Designing a nanobody against the flagellar export chaperone FliS

This site on FliS, from Oscillospiraceae, posed a problem of mixed chemistry: a binder had to cover hydrophobic side chains on neighbouring helices while accommodating the acids and amides among them. Every effect on binding described here was computed from predicted structures, and neither structures nor effects were measured.

Target sequence: MNPYQKYMQQSVTTMTPGQLLIALYDKAITEINKAIIFIEEKDIPRAHNSIMRVSDIVDALDAHLKVKYEISDNLAALYQYFRERLVQANVKKDPEILKEILPMITDLRDAFFEANKLVK

Starting nanobody: QVQLVESGGGLVQAGGSLRLSCAASGNIRVLSAMGWYRQTPGSQRELVATIMVVGKHFAGNTNYVDSVKGRFTISGDNAKNTVYLQMSSLKPEDTAVYYCNLRSFGLGSSDKYDYWGQGTQVTVSS

The predicted pose of the binder on its target:
């Protein structure tokens, strides 16, 4: 179990499950932007670490949403696509792959943010 | 409401190529799939190819019916919200009305809603 999955399971925070979901998306967006910068600066170890953090966050999001929301096969397939693109971005140190998926992750974050308003 | 505008059909010789286009507009939910289905008279509409869409971005998640794999390629233009079907090595069996589809999904449910274009005829002669 990666540290982000543990974070989602723990109820030690005052955040709702929806707030925790959004926080993980925001962390993924931050780490993707950092990875792009580290790749451009040729800081390969830091780029690797940031990409691995994004991959761990995607795993945590997928696991959490399967339990709570019975997500569609299409959303699960999308998370698998993100994992595969992150592997390729890391192997190739290709910032364009990261720039491709960043707006998709951002749009998902915004959609869940709006959905959380309707639940509350 | 979602609107789908198809173009690119027509008559072509066997072995030839065509490119279909489908532009989407309207209120599209964040998770959807676009693509084409085809239908011959007396048959059910069958899947040809789909591509997943996140917001206004085409993802690399594609699916093809076996009979078109290696011959047809689905792709998208994010800026135009337009999906393309490049059809190559066309066979008389590919003759059908091709319908653009957008399937809209809920994030945490199995709720689905389909939007369809008017269809475009593709005819492949011997």
């Amino acid at each position: 179990m990666n540290p982000y999955q543990k974070y989602m399971q723990q109820s030690v925070t005052t955040m709702t499950p929806g707030q925790l979901l959004i926080a993980l998306y925001d962390k993924a967006i931050t780490e993707i932007n950092k990875a792009i910068i580290f790749i451009e600066e040729k800081d390969i170890p830091r780029a690797h670490n940031s990409i691995m953090r994004v991959s761990d966050i995607v795993d945590a999001l997928d696991a959490h949403l399967k339990v709570k929301y019975e997500i569609s096969d299409n959303l699960a397939a999308l998370y698998q696509y993100f994992r595969e693109r992150l592997v390729q971005a890391n192997v190739k140190k290709d910032p364009e792959i990261l720039k491709e998926i960043l707006p998709m992750i951002t749009d998902l974050r915004d959609a869940f943010f709006e959905a959380n308003k309707l639940v509350k | 409401q979602v609107q789908l505008v198809e173009s690119g059909g027509g008559l072509v010789q066997a072995g030839g190529s065509l490119r279909l286009s489908c532009a989407a507009s309207g209120n599209i939910r964040v998770l959807s799939a676009m693509g084409w289905y085809r239908q011959t008279p007396g048959s059910q509409r069958e899947l040809v190819a789909t591509i997943m869409v996140v917001g206004k971005h085409f993802a690399g998640n594609t699916n093809y019916v076996d009979s078109v794999k290696g011959r047809f390629t689905i792709s998208g233009d994010n800026a135009k919200n337009t999906v393309y079907l490049q059809m190559s090595s066309l066979k008389p069996e590919d003759t059908a009305v091709y319908y653009c589809n957008l399937r809209s999904f809920g994030l945490g449910s199995s709720d689905k809603y389909d939007y369809w274009g008017q269809g475009t005829q593709v005819t492949v002669s011997s």

Residues are numbered sequentially along each chain, not by an antibody scheme. Initially, CDR1 and CDR2 covered the target's L75, L78, M104 and L108, framework G60 and N61 hydrogen-bonded to its Y81 and A77 respectively, and CDR3 reached its N74, A111 and F112. All mutations were in the nanobody, and each mutant was compared with the parent sequence, the best design up to that point.

1. V30T, in CDR1, was expected to hurt binding. The valine had rested against the target's D107, L108 and A111, whereas the mutant could not be placed reliably. Threonine has nearly the same shape, so the likely cost was a hydroxyl in a largely nonpolar contact.

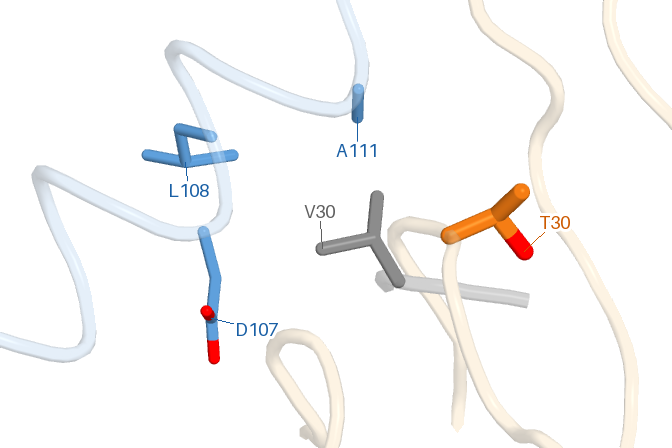
V30T beside target D107, L108 and A111, with the old side chain gray, the new one orange and target residues blue. The close-ups each come from a single predicted structure, whose polar contacts are dashed; some don't hold up in repeat predictions, and the text doesn't count them.

2. V54L and G55S in CDR2, with S109G in CDR3, were expected to hurt greatly. V54 had nestled among the target's L78, M104 and L108, while G55 and S109 only grazed its D107 and S72. No dependable complex emerged. Leucine may have crowded that hydrophobic patch, but the mutations were not separated.

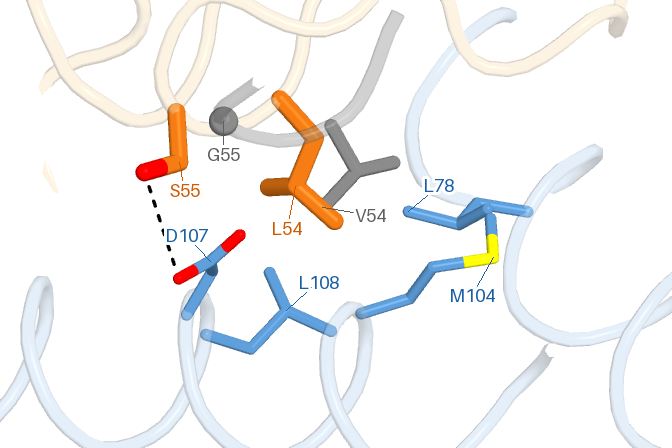
V54L and G55S with target L78, M104, D107 and L108.

3. L31M, F58I and F105Y, one in each CDR, were expected to hurt badly. L31 had lain against the target's N74 and L75, F105 had also met N74, and F58 had brushed its M104. The mutant's placement was uncertain, leaving no contacts to identify the cause.

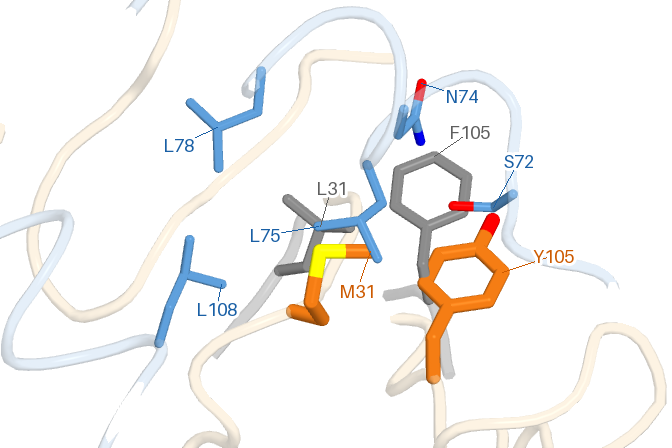
L31M and F105Y near target N74, L75 and L78.

4. At the same positions, L31F, F58Y and F105I were also expected to hurt severely. Again no trustworthy arrangement was found. All three side chains stayed largely hydrophobic, which suggested that shape mattered around the target's N74 and L75.

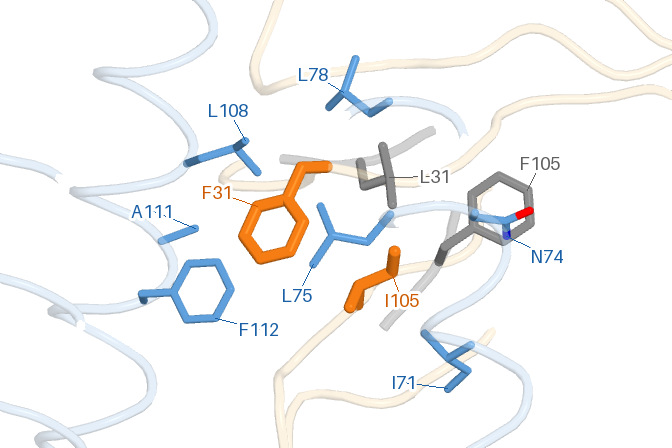
L31F and F105I near target I71, N74, L75 and L78.

5. S109V, in CDR3, was expected to make no real difference, and the parent sequence stayed. Serine had skimmed the target's S72, and valine merely skimmed its Y69 and E70, probably burying too little surface to matter.

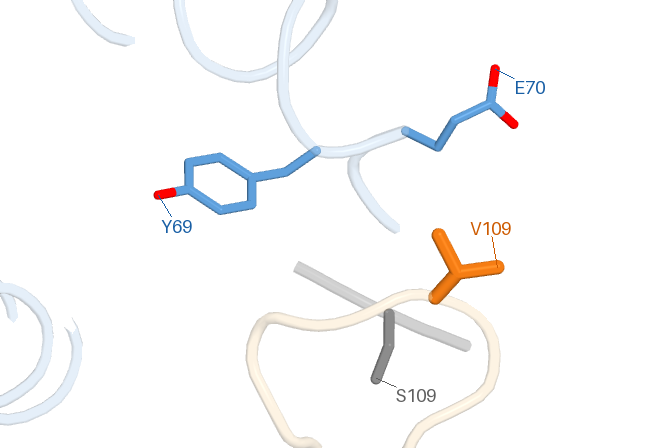
S109V beside target Y69 and E70.

6. S110N, next along CDR3, was expected to help, and it entered the parent sequence. Serine had made no consistent contact, but asparagine lay against the target's loop residue E70 and hydrogen-bonded to it. The longer amide side chain apparently reached a partner that the hydroxyl could not.

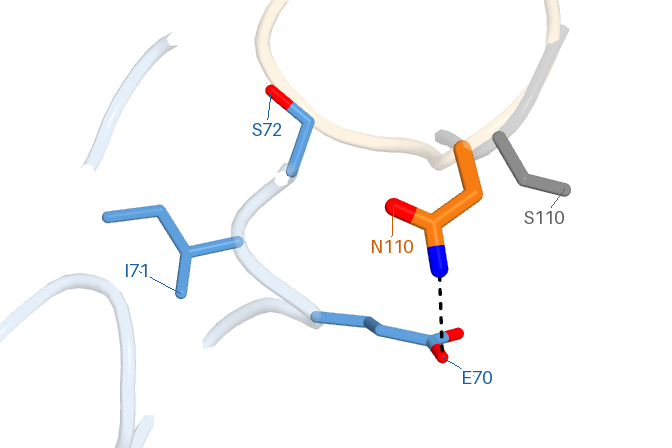
S110N with target E70, I71 and S72.

7. G55L in CDR2, with L107M and G108N in CDR3, was expected to hurt greatly. The nanobody's L107 had covered the target's A111 and F112; G55 had been at the fringe of target D107, and G108 of target Y69 and E70. The mutant had no credible binding position. Replacing two glycines could have strained the loops, though no single cause was isolated.

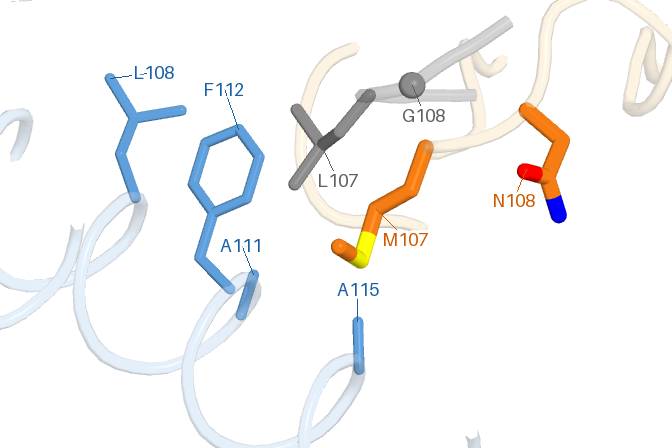
L107M and G108N laid onto the parent's pose, with target L108, A111, F112 and A115.

8. G108Y was expected to help and was carried forward. Where the CDR3 glycine had scarcely met the target's Y69 and E70, tyrosine settled against its F112, A115 and N116 and hydrogen-bonded to N116. A ring with a polar tip plausibly suited a hydrophobic helix face bordered by an amide.

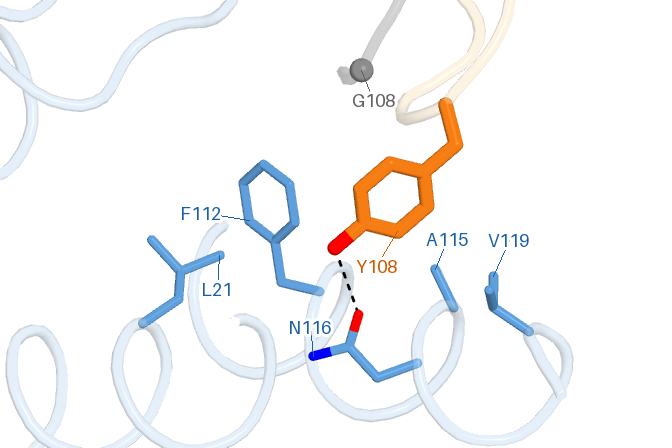
G108Y with target L21, F112, A115, N116 and V119.

9. A59F, in CDR2, was expected to hurt substantially. Phenylalanine kept alanine's contacts with the target's Y81 and M104 and added its L78. However, the nanobody's G60 lost its backbone hydrogen bond to Y81, and N61 lost both its contact with Y81 and its bond to the A77 backbone. The ring probably wedged the framework away.

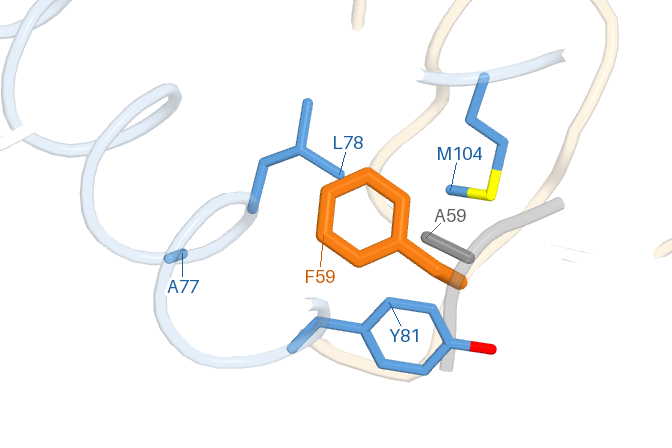
A59F with target A77, L78, Y81 and M104.

10. The CDR3 mutations F105M, G106I and K112L were expected to hurt. Methionine still met the target's N74, and the other two positions remained without lasting contacts. Elsewhere, the nanobody's V30 lost touch with target L108, hinting at a shift that could not be assigned to one mutation.

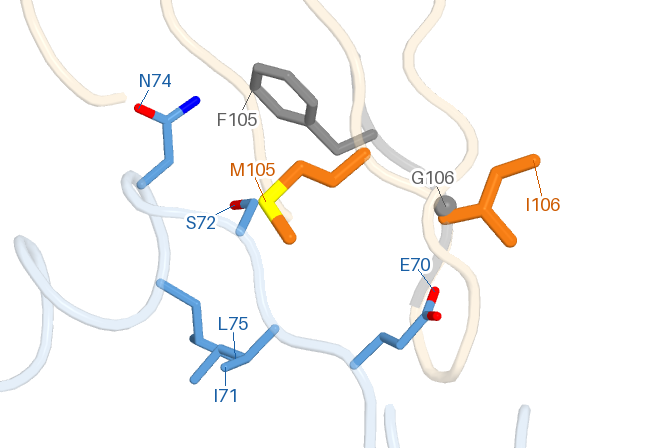
F105M and G106I near target E70, I71, N74 and L75.

11. V30F and L31V in CDR1, with F58L in CDR2, were expected to hurt greatly. No reliable complex was obtained. The swaps added bulk facing the target's D107, L108 and A111 and removed some facing its N74 and L75, so poor fit was a plausible reason. The contribution of position 58, at the edge of target M104, was unknown.

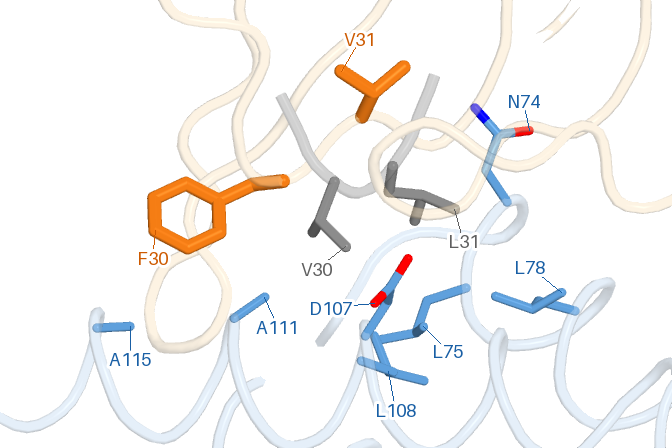
V30F and L31V near target N74, L75, D107, L108 and A111.

12. I28Y and A33R in CDR1, with K112V in CDR3, were expected to help, and all three joined the parent sequence. None of the old residues had consistently touched FliS, nor did Y28. R33, a long donor, hydrogen-bonded to the target's N74, and V112 leaned on its E70. The nanobody's F105 also gained contact with target I71, and its L107 with target A115. The credit belonged to the set.

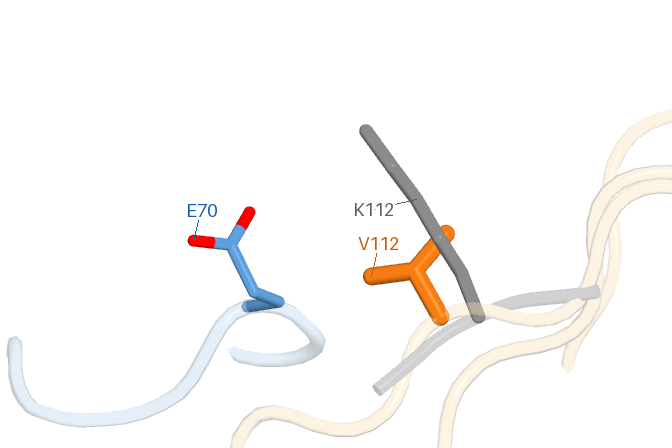
K112V beside target E70.

13. A59Y was expected to hurt severely. Like alanine, tyrosine contacted the target's Y81 and M104, but framework N61 again lost its hold on the A77 backbone and Y81, and the nanobody's L107 left target A115. Both aromatic replacements thus pointed to a shortage of room at this CDR2 position.

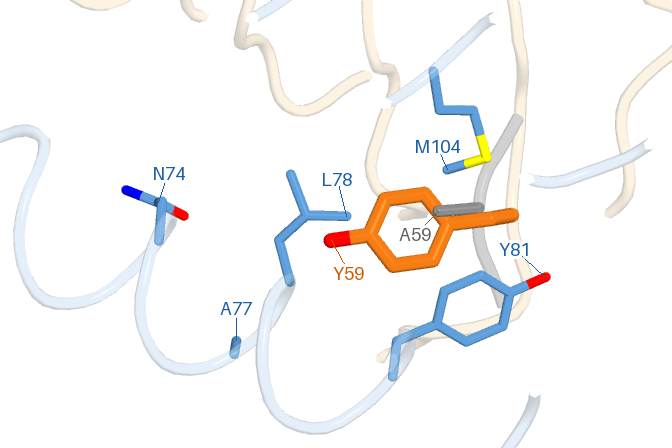
A59Y with target A77, L78, Y81 and M104.

14. V30E was expected to hurt greatly. The CDR1 glutamate kept valine's contact with the target's A111, lost that with its L108 and sat close to its negatively charged D107. Repulsion probably added to the polarity penalty suggested by threonine.

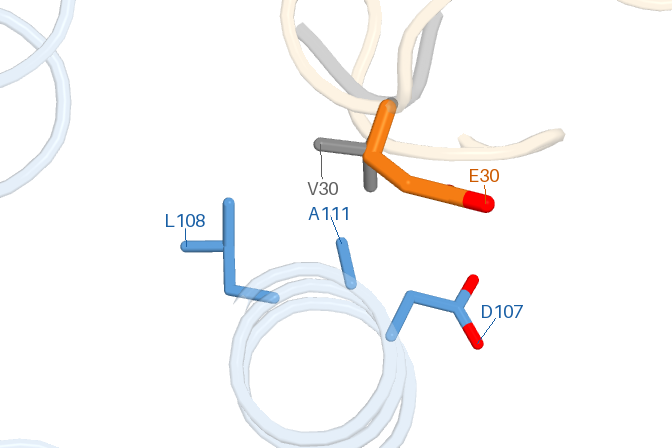
V30E with target D107, L108 and A111.

15. G55E, in CDR2, was expected to hurt badly too. Glycine had only grazed the target's D107, and the mutant could not be positioned with confidence. Like charges may have clashed, but serine and leucine here had also appeared in poorly performing mutants, so a need for glycine's small size or flexibility was equally possible.

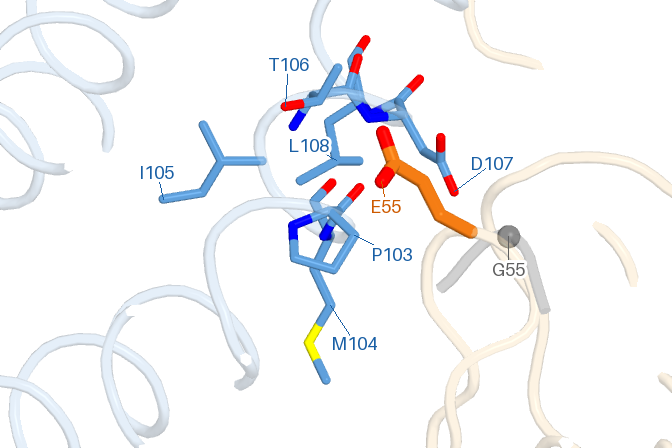
G55E laid onto the parent's pose, with target P103, M104, D107 and L108.

16. K56R and F58M in CDR2, with F105Y in CDR3, were expected to hurt. Positions 56 and 58 still brushed the target's D107 and M104 respectively, and tyrosine met its E70, I71 and N74 just as phenylalanine had. The contacts did not explain the decline.

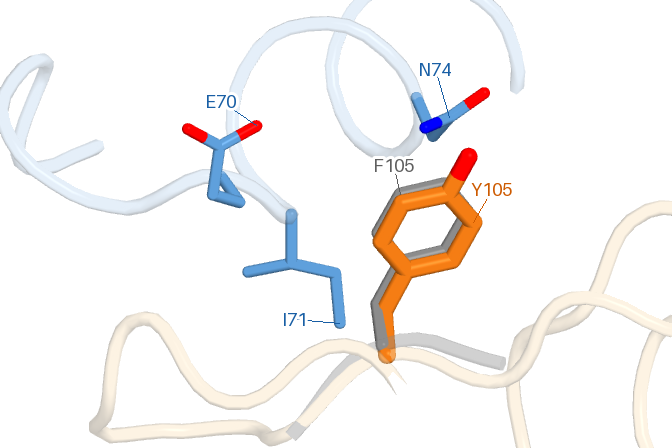
F105Y with target E70, I71 and N74.

The best design was mutant 12, carrying I28Y, A33R, G108Y, S110N and K112V. Its interface was modelled confidently, and its predicted binding was far better than the starting nanobody's.

Final sequence: QVQLVESGGGLVQAGGSLRLSCAASGNYRVLSRMGWYRQTPGSQRELVATIMVVGKHFAGNTNYVDSVKGRFTISGDNAKNTVYLQMSSLKPEDTAVYYCNLRSFGLYSNDVYDYWGQGTQVTVSS

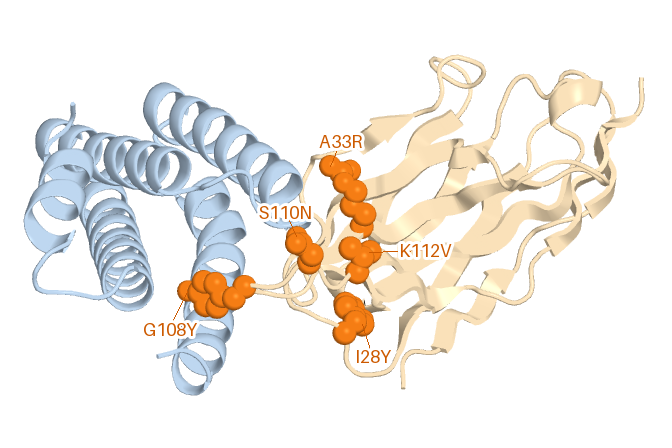
The final complex, with the target pale blue, the nanobody pale orange and side chains differing from the start as orange spheres.

The predictions favored keeping a close-fitting hydrophobic core: nanobody V30, L31, M52, V54 and A59 over the target's L75, L78, Y81, M104, L108 and A111, with H57 against target P103 and M104, and N61 bonded to the target's A77 backbone. In CDR3, F105 covered target I71 and N74, and L107 covered target A111, F112 and A115.

Around that core, they favored side chains that reached new partners: tyrosine at nanobody position 108 for target F112, A115, N116 and V119, and asparagine at 110 for the backbone of target E70. Arginine at 33 and valine at 112 were supported only together with Y28. They disfavored polar residues at nanobody position 30, acids near target D107, aromatic rings at 59 and, less certainly, any replacement of G55.